Designing a nanobody against PTPN20

The target is human tyrosine-protein phosphatase non-receptor type 20 (PTPN20).

Target sequence: IMQEFMALELKNLPGEFNSGNQPSNREKNRYRDILPYDSTRVPLGKSKDYINASYIRIVNCGEEYFYIATQGPLLSTIDDFWQMVLENNSNVIAMITREIEGGIIKCYHYWPISLKKPLELKHFRVFLENYQILQYFIIRMFQVVEKSTGTSHSVKQLQFTKWPDHGTPASADSFIKYIRYARKSHLTGPMVVHCSAGIGRTGVFLCVDVVFCAIVKNCSFNIMDIVAQMREQRSGMVQTKEQYHFCYDIVLEV

Starting nanobody, numbered sequentially along its chain: QVQLQESGGGLVQPGGSLRLSCAASGFTFSSYYMSWVRQAPGEGREWVSSISSSGSTIYYADSVKGRFTIARDNVKNTLYLLMDSLKSDDTAVYYCAKEGSYTEDSYPDYFDYWGQGTQVTVSS

Predicted starting complex, target first:
């Protein structure tokens, strides 16, 4: 396990970060050094505007699993985030962080706070239709209305609330249930998955989701290969050796 | 037919106590996690507590920890919630909920069956 992780860390990957490094895009990145590759970044609109987000396609046993891995939205990028979700027809957002952890802001509160008042965006209005606070995660149902056309889109957000401030969850069972529920909720477009930076916890989610799908289909899988595929499309996916080991721990528990 | 029937709600003063019960039938009660979920007027549903099938593992929401006690009786197929030190914020309809089966056709929700609920009102 450790040797595999170190081989992934030492692998040279060709890729450029020109869009994310432009001075005009500096304020759109939560972390200066965590950027999407130019080749896989998610473009916004016809002008292909910048958001810190990457398309991720993972192939296993002839099946392709499609995701958007992204940072936790900033106040300045909330409109961009919802535009990305809608333009890609995504119906599931998996949020693997609390807004504040250990006194540090990890993600801005990018959704409407109450059932009574929608979030007003430049081109959209986001309504909180329903929510359920569960033991390990919060389910929020949103209706997003495009102002120009009046068309509406349903989006389910699943916020995992029990990831510890340091390390990985002590019990894999809660995270397993969360991922399975997210997969069952998926209907359209890539799953949008984020934590704070969009590489650590996000990488674990994608890896485990692919492994679970492989197990259901009685197919082989290789965690090192899955993580290698992700890292080719967004730099540093599965950020720490503890997170990499946790991917294996989950598989052993299943 | 899965059926969950809550009882034991009522009006109580702040600091008071109540004991809620949930009678379960139509499934193998001892095989499933059971939960209490509450909903205050105009709010979404809030998870309160869960108990494992055997009763050996228990979870509480931070808002009720130290004040509420969940229990189950697998012989009587009954889930309990003992509520002490009640506050006005505890005013809600309390539902008994069954964790969904991973092998059945699933609903989009995490819990597949709910009771009708029992009203708890905490007011001075």
């Amino acid at each position: 396990i450790m040797q595999e992780f170190m081989a992934l860390e030492l692998k040279n990957l060709p890729g450029e970060f020109n869009s994310g490094n432009q001075p005009s895009n500096r304020e759109k990145n939560r972390y200066r050094d965590i950027l999407p590759y130019d080749s896989t970044r998610v473009p916004l609109g016809k002008s292909k505007d910048y958001i810190n987000a990457s398309y991720i396609r993972i192939v296993n046993c002839g099946e392709e699993y499609f995701y958007i891995a992204t940072q936790g939205p900033l106040l300045s990028t909330i409109d961009d985030f919802w535009q990305m979700v809608l333009e890609n027809n995504s119906n599931v957002i998996a949020m693997i962080t609390r807004e504040i952890e250990g006194g540090i802001i990890k993600c801005y509160h990018y959704w409407p706070i109450s059932l009574k008042k929608p979030l007003e965006l430049k081109h959209f209005r986001v309504f909180l239709e329903n929510y359920q606070i569960l033991q390990y995660f919060i389910i929020r149902m949103f209706q997003v209305v495009e102002k120009s056309t009046g068309t509406s889109h349903s989006v389910k957000q699943l916020q995992f609330t029990k990831w510890p401030d340091h390390g990985t969850p002590a019990s894999a069972d809660s995270f397993i249930k969360y991922i399975r529920y997210a997969r069952k909720s998926h209907l359209t477009g890539p799953m949008v998955v984020h934590c704070s930076a969009g590489i650590g916890r996000t990488g674990v989610f994608l890896c485990v989701d692919v492994v679970f799908c492989a197990i259901v289909k009685n197919c082989s899988f290789n965690i090192m290969d899955i993580v290698a595929q992700m890292r080719e499309q967004r730099s540093g996916m599965v950020q720490t050796k503890e997170q990499y080991h946790f991917c294996y721990d989950i598989v052993l528990e299943v | 037919q899965v059926q969950l029937q809550e009882s034991g709600g009522g009006l109580v003063q702040p600091g008071g106590s109540l004991r809620l019960s949930c009678a379960a039938s139509g499934f193998t009660f001892s095989s499933y996690y059971m939960s209490w979920v509450r909903q205050a007027p105009g709010e979404g549903r809030e998870w309160v507590s869960s108990i494992s099938s055997s009763g050996s593992t228990i979870y509480y929401a931070d808002s009720v920890k130290g004040r509420f006690t969940i229990a189950r009786d697998n012989v009587k197929n009954t889930l309990y919630l003992l509520m002490d030190s009640l506050k006005s914020d505890d005013t809600a309809v309390y539902y008994c909920a069954k964790e969904g089966s991973y092998t059945e056709d699933s609903y989009p929700d995490y819990f597949d069956y709910w009771g009708q609920g029992t009203q708890v009102t905490v007011s001075s």

Every structure and binding outcome here comes from prediction, and none is measured.

Q: How would you categorise the binder mutations Glu99 to Gln and Ser101 to Trp together: affinity-enhancing, affinity-reducing or affinity-neutral?

A: Affinity-neutral, by prediction. Both designs fare equally poorly, and neither finds a convincing position on the target, so there are no contacts to compare. The starting nanobody remains the current lead.

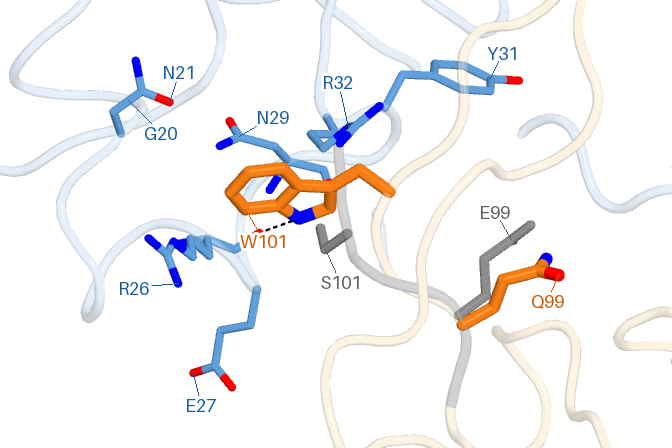
Glu99 to Gln and Ser101 to Trp near target Arg26, Tyr31 and Arg32, with the old binder overlaid on the new pose, old side chains gray, new ones orange and target residues blue. The close-ups each come from a single predicted structure, whose polar contacts are dashed; a bond that most other predictions lack is treated as absent in the text.

Q: If we mutate Ile58 to Thr, Tyr102 to Trp and Glu104 to Leu, do we lose affinity?

A: No, predicted affinity rises greatly, and this becomes the current lead. In the binder's CDR3 loop, Trp102 rests against target Lys177, while Leu104 nestles among target Arg180, Phe212, Ile215, Val216 and Val254. That largely hydrophobic patch plausibly suits leucine better than charged glutamate. Thr58, in CDR2, makes no lasting contact, though the trial isolates none of the mutations.

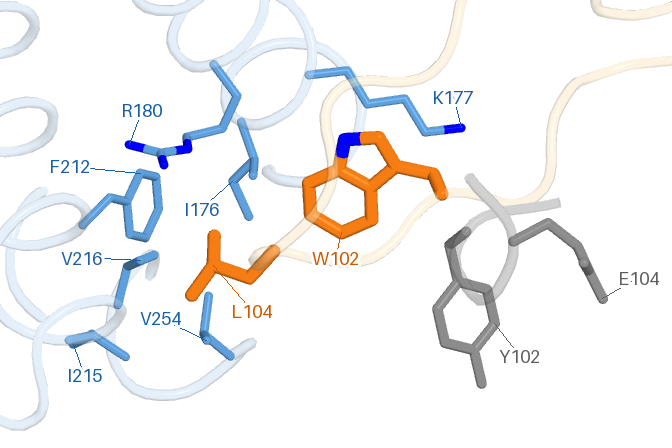
Tyr102 to Trp and Glu104 to Leu, overlaid in the new pose near target Lys177, Phe212 and Val216.

Q: Is mutating Tyr107 to Glu, Pro108 to Tyr and Tyr110 to Val harmful or helpful to the complex?

A: Very harmful, as modelled, so the current lead stands. Beforehand, binder Tyr107 hydrogen-bonds to target Arg180 and lies against Lys184, which binder Pro108 grazes, while binder Tyr110 covers target Leu134 and Phe137. Afterwards, no reliable placement emerges. Removing both tyrosine rings and a loop-stiffening proline may undo the fit of CDR3.

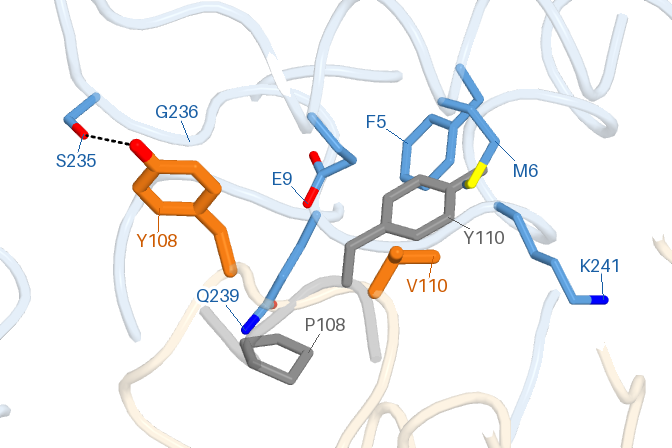
Pro108 to Tyr and Tyr110 to Val, overlaid in the new pose near target Phe5, Met6 and Gln239.

Q: Does combining Tyr33 to Arg, Ser56 to Gly, Thr57 to Ser, Tyr59 to Asp and Tyr113 to Ser do anything to binding?

A: Yes, it strengthens predicted binding, and all five carry forward. Arg33 in CDR1 hydrogen-bonds to target Gln135, where Tyr33 had no stable contact. Asp59 in CDR2 replaces tyrosine's packing against that glutamine with a hydrogen bond, and binder Trp102 also reaches target Arg180. Polar partners for the glutamine may explain the gain, since the other mutated positions make no regular contact.

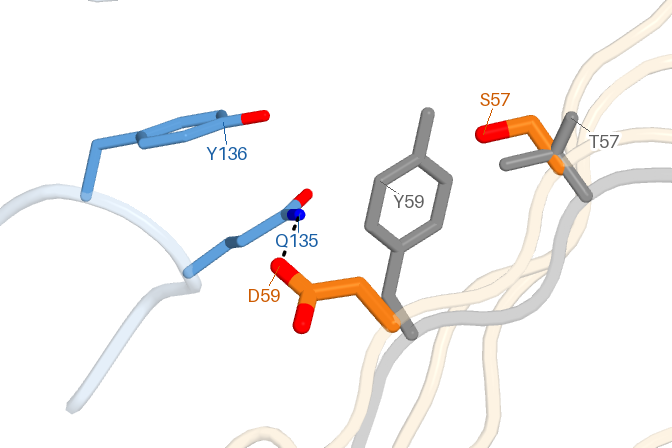
Tyr59 to Asp and Thr57 to Ser, with target Gln135 and Tyr136.

Q: Can you tell me whether binding gets worse or better with Ser101 to Pro?

A: Most likely neither, according to the prediction, so Ser101 stays. Neither side chain engages the target. Binder Arg33 loses its bond to target Gln135 and approaches the like-charged Lys177, while binder Trp102 and Leu104 slip off target Arg180 and Ile215, respectively. The contacts do not explain why this costs so little.

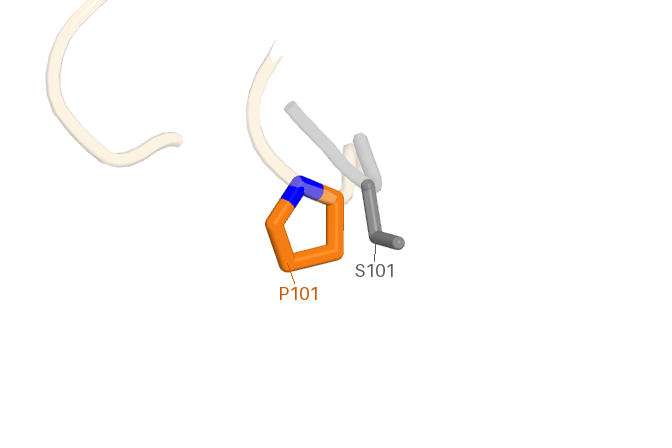
Ser101 to Pro, with no target residue near enough to draw.

Q: Is Ser106 to Tyr affinity-enhancing, affinity-reducing or affinity-neutral?

A: Affinity-neutral in the model, and the mutation is dropped. This CDR3 position has no consistent target partner before or after, so the ring apparently adds nothing. Binder Trp102 loses touch with target Arg180 without evident cost.

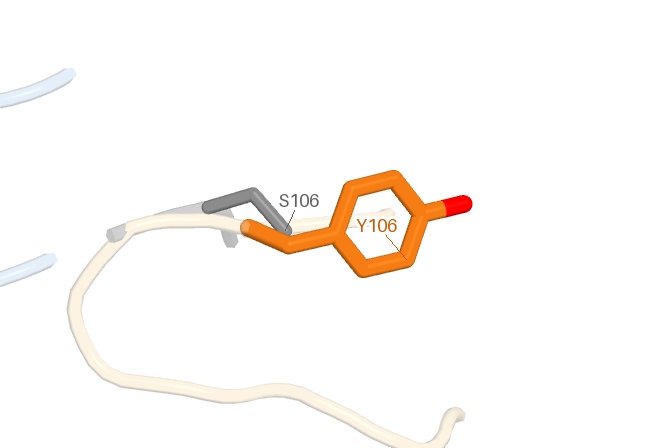
Ser106 to Tyr, with no target residue within drawing range.

Q: If we mutate Tyr107 to Trp, do we lose affinity?

A: No, computed affinity is about the same, and the current lead keeps Tyr107. Either ring lies against target Lys177 and Tyr181, and the backbone hydrogen bond to target Lys184 persists. The larger ring finds no new partner, while binder Trp102 parts from target Arg180 and binder Asp105 from target Val216.

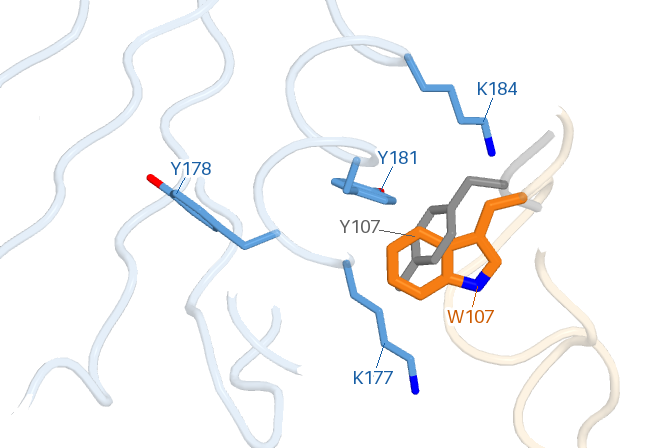
Tyr107 to Trp, with target Lys177, Tyr181 and Lys184.

Q: Are Asp59 to Tyr, Trp102 to Tyr and Leu104 to Phe together harmful or helpful?

A: Very harmful to the predicted complex, and none is kept. The binder no longer docks convincingly. In the current lead, Asp59 bonds to target Gln135, Trp102 meets target Ile176, Lys177 and Arg180, and Leu104 occupies the hydrophobic patch. Phenylalanine may be too bulky there, but either reversion could also be responsible.

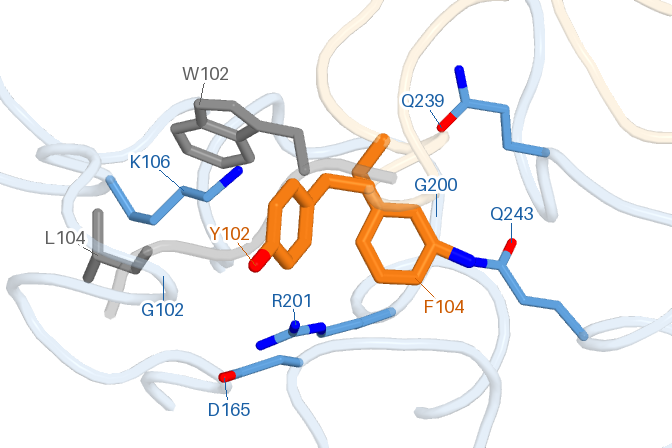
Trp102 to Tyr and Leu104 to Phe, overlaid in the new pose near target Asp165, Arg201 and Gln239.

Q: Does pairing Ser50 to Gly with Tyr107 to Phe affect binding at all?

A: Yes, modelled binding strengthens, and both join the current lead. Gly50 gives up serine's faint contact with target Gln135. Phe107 still leans on target Lys177 and Tyr181 but lacks the backbone bond to Lys184, and binder Trp102 leaves target Arg180. These losses do not account for the improvement.

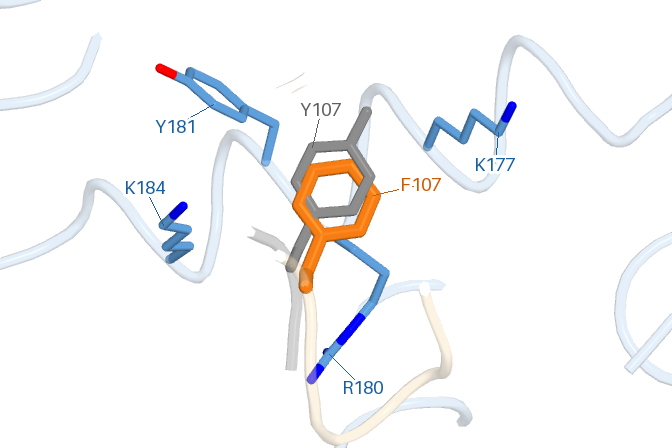
Tyr107 to Phe, with target Lys177, Arg180, Tyr181 and Lys184.

Q: Does binding get worse or better with Phe107 to Leu and Asp109 to Tyr?

A: Worse, the prediction suggests, so the pair is set aside. Leu107 keeps target Tyr181 and trades Lys177 for Lys184, while position 109 has no firm contact either way. Binder Trp102 and Pro108 gain packing around target Arg180, but binder Tyr110 loses target Phe137 and binder Phe111 loses target Leu134. Those hydrophobic losses may outweigh the gains.

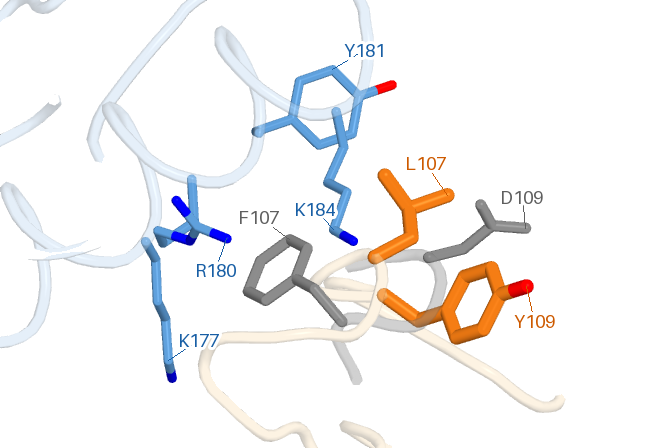
Phe107 to Leu and Asp109 to Tyr, with target Lys177, Tyr181 and Lys184.

Q: How would you categorise Glu99 to Trp with Asp105 to Phe: affinity-enhancing, affinity-reducing or affinity-neutral?

A: Strongly affinity-reducing, as computed, and the current lead is unchanged. Trp99 still touches target Lys177 but cannot form glutamate's salt bridge. Phe105, like aspartate, meets target Val216. Binder Phe107 gains target Arg180, but binder Leu104 loses it, and target Lys177 parts from binder Trp102 while nearing the positive binder Arg33. A bulky, uncharged residue at 99 may unsettle this whole region.

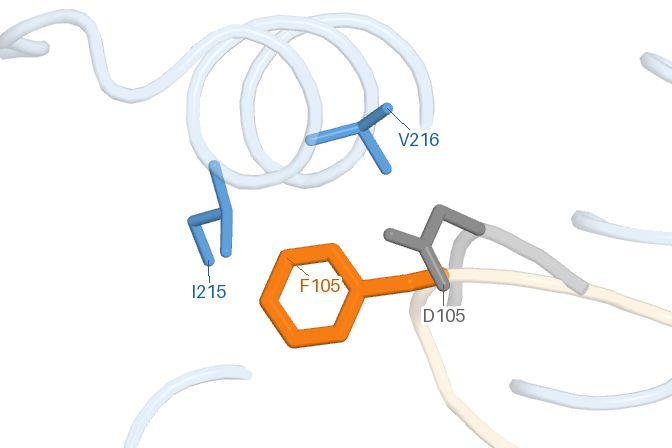
Asp105 to Phe, with target Ile215 and Val216.

Q: If we mutate Ser101 to Arg, Asp105 to Tyr and Phe107 to Leu, do we lose affinity?

A: No, we gain a little predicted affinity, and all three carry forward. Arg101 finds no lasting partner, and Tyr105 keeps the contact with target Val216, perhaps suiting its nonpolar surface better than aspartate. Leu107 leaves target Lys177 to lie along Arg180, Tyr181 and Lys184, with a backbone bond to the last. Binder Leu104 loses its backbone bond to target Arg180. Leu107 also appears in the unfavorable pairing with Tyr109, so its own contribution is uncertain.

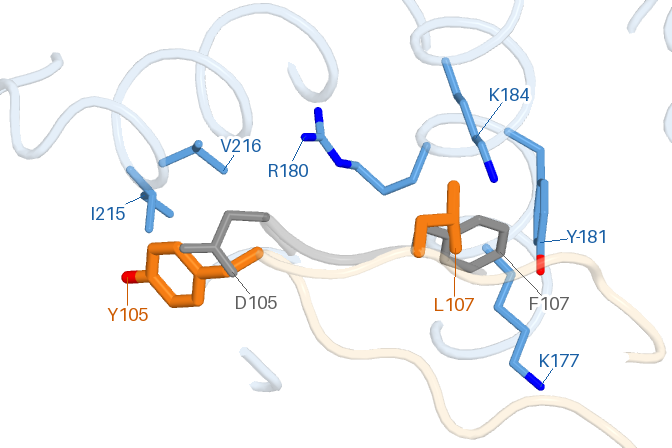
Asp105 to Tyr and Phe107 to Leu, with target Arg180, Tyr181, Lys184 and Val216.

Q: Is Leu107 to Tyr harmful or helpful to the complex?

A: Neither; it is predicted to be roughly neutral, and Leu107 stays. Tyrosine gains a hydrogen bond to target Arg180 and retains Lys184, but gives up Tyr181. Binder Glu99 also loses its salt bridge to target Lys177. Gains and losses may cancel.

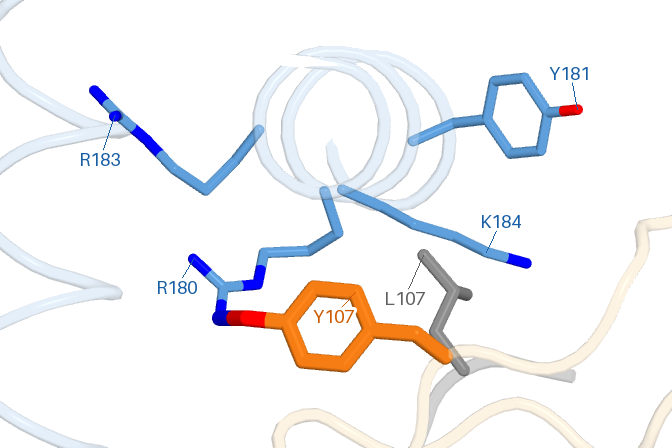
Leu107 to Tyr, with target Arg180, Tyr181 and Lys184.

Q: Does Tyr110 to Trp do anything to binding?

A: Yes, it weakens expected binding, so Tyr110 stays. Tryptophan keeps target Leu134 and Phe137 and reaches Tyr136 and Lys177, but loses both packing and a backbone bond with Tyr181. Binder Leu107 also leaves target Tyr181, binder Glu99 loses its salt bridge, and binder Arg45 loses its backbone pairing with target Tyr131. The larger ring seems to nudge the interface out of alignment.

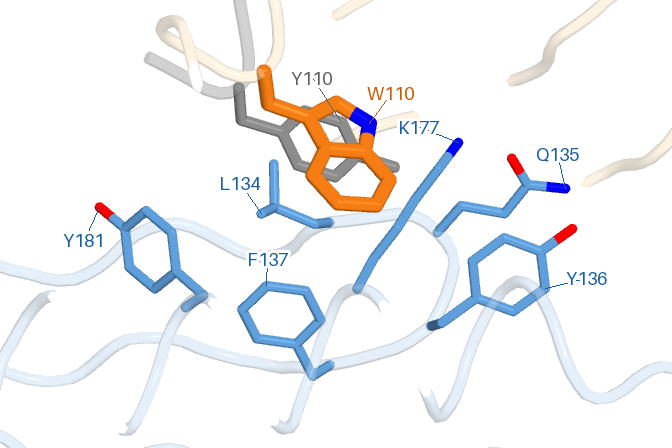
Tyr110 to Trp, with target Leu134, Phe137 and Tyr181.

The best design overall comes from the trial combining Arg101, Tyr105 and Leu107. It has a confidently modelled interface and is predicted to bind far better than the start.

Final sequence: QVQLQESGGGLVQPGGSLRLSCAASGFTFSSYRMSWVRQAPGEGREWVSGISSSGGSTDYADSVKGRFTIARDNVKNTLYLLMDSLKSDDTAVYYCAKEGRWTLYSLPDYFDSWGQGTQVTVSS

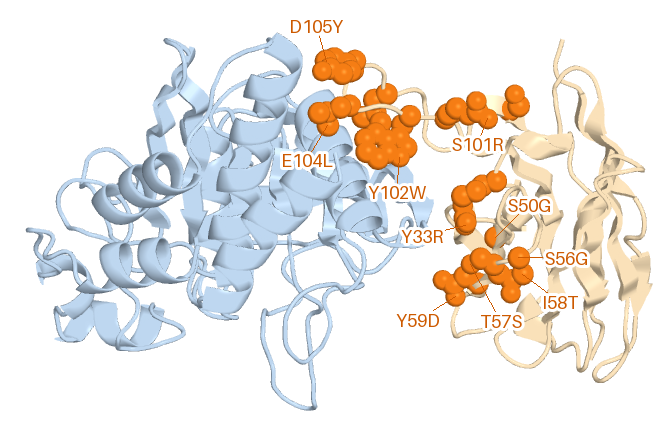
The whole final complex, with the target pale blue, the binder pale orange and side chains that differ from the start as orange spheres.

The predictions favor a binder whose CDR3 covers the target's helices with hydrophobic side chains. That means leucine at 104 for the patch around target Phe212, Ile215 and Val216, tryptophan at 102 against target Ile176 and Lys177, and tyrosine at 110 spanning target Leu134, Phe137 and Tyr181. Binder position 107 accepts leucine or an aromatic ring, and 105 accommodates tyrosine.

Around this core, the favored design places binder Arg33 and Asp59 at target Gln135, and acidic Glu99 opposite target Lys177. Binder framework residues 43 to 47 run alongside target Tyr131 to Gln135, held partly by backbone hydrogen bonds. The predictions discourage tryptophan at binder position 110 and show no benefit from tyrosine at 106. Less certainly, because these mutations come in groups, they argue against tryptophan at 99, glutamate or phenylalanine at 104, and replacing the tyrosines at 107 and 110 with glutamate and valine.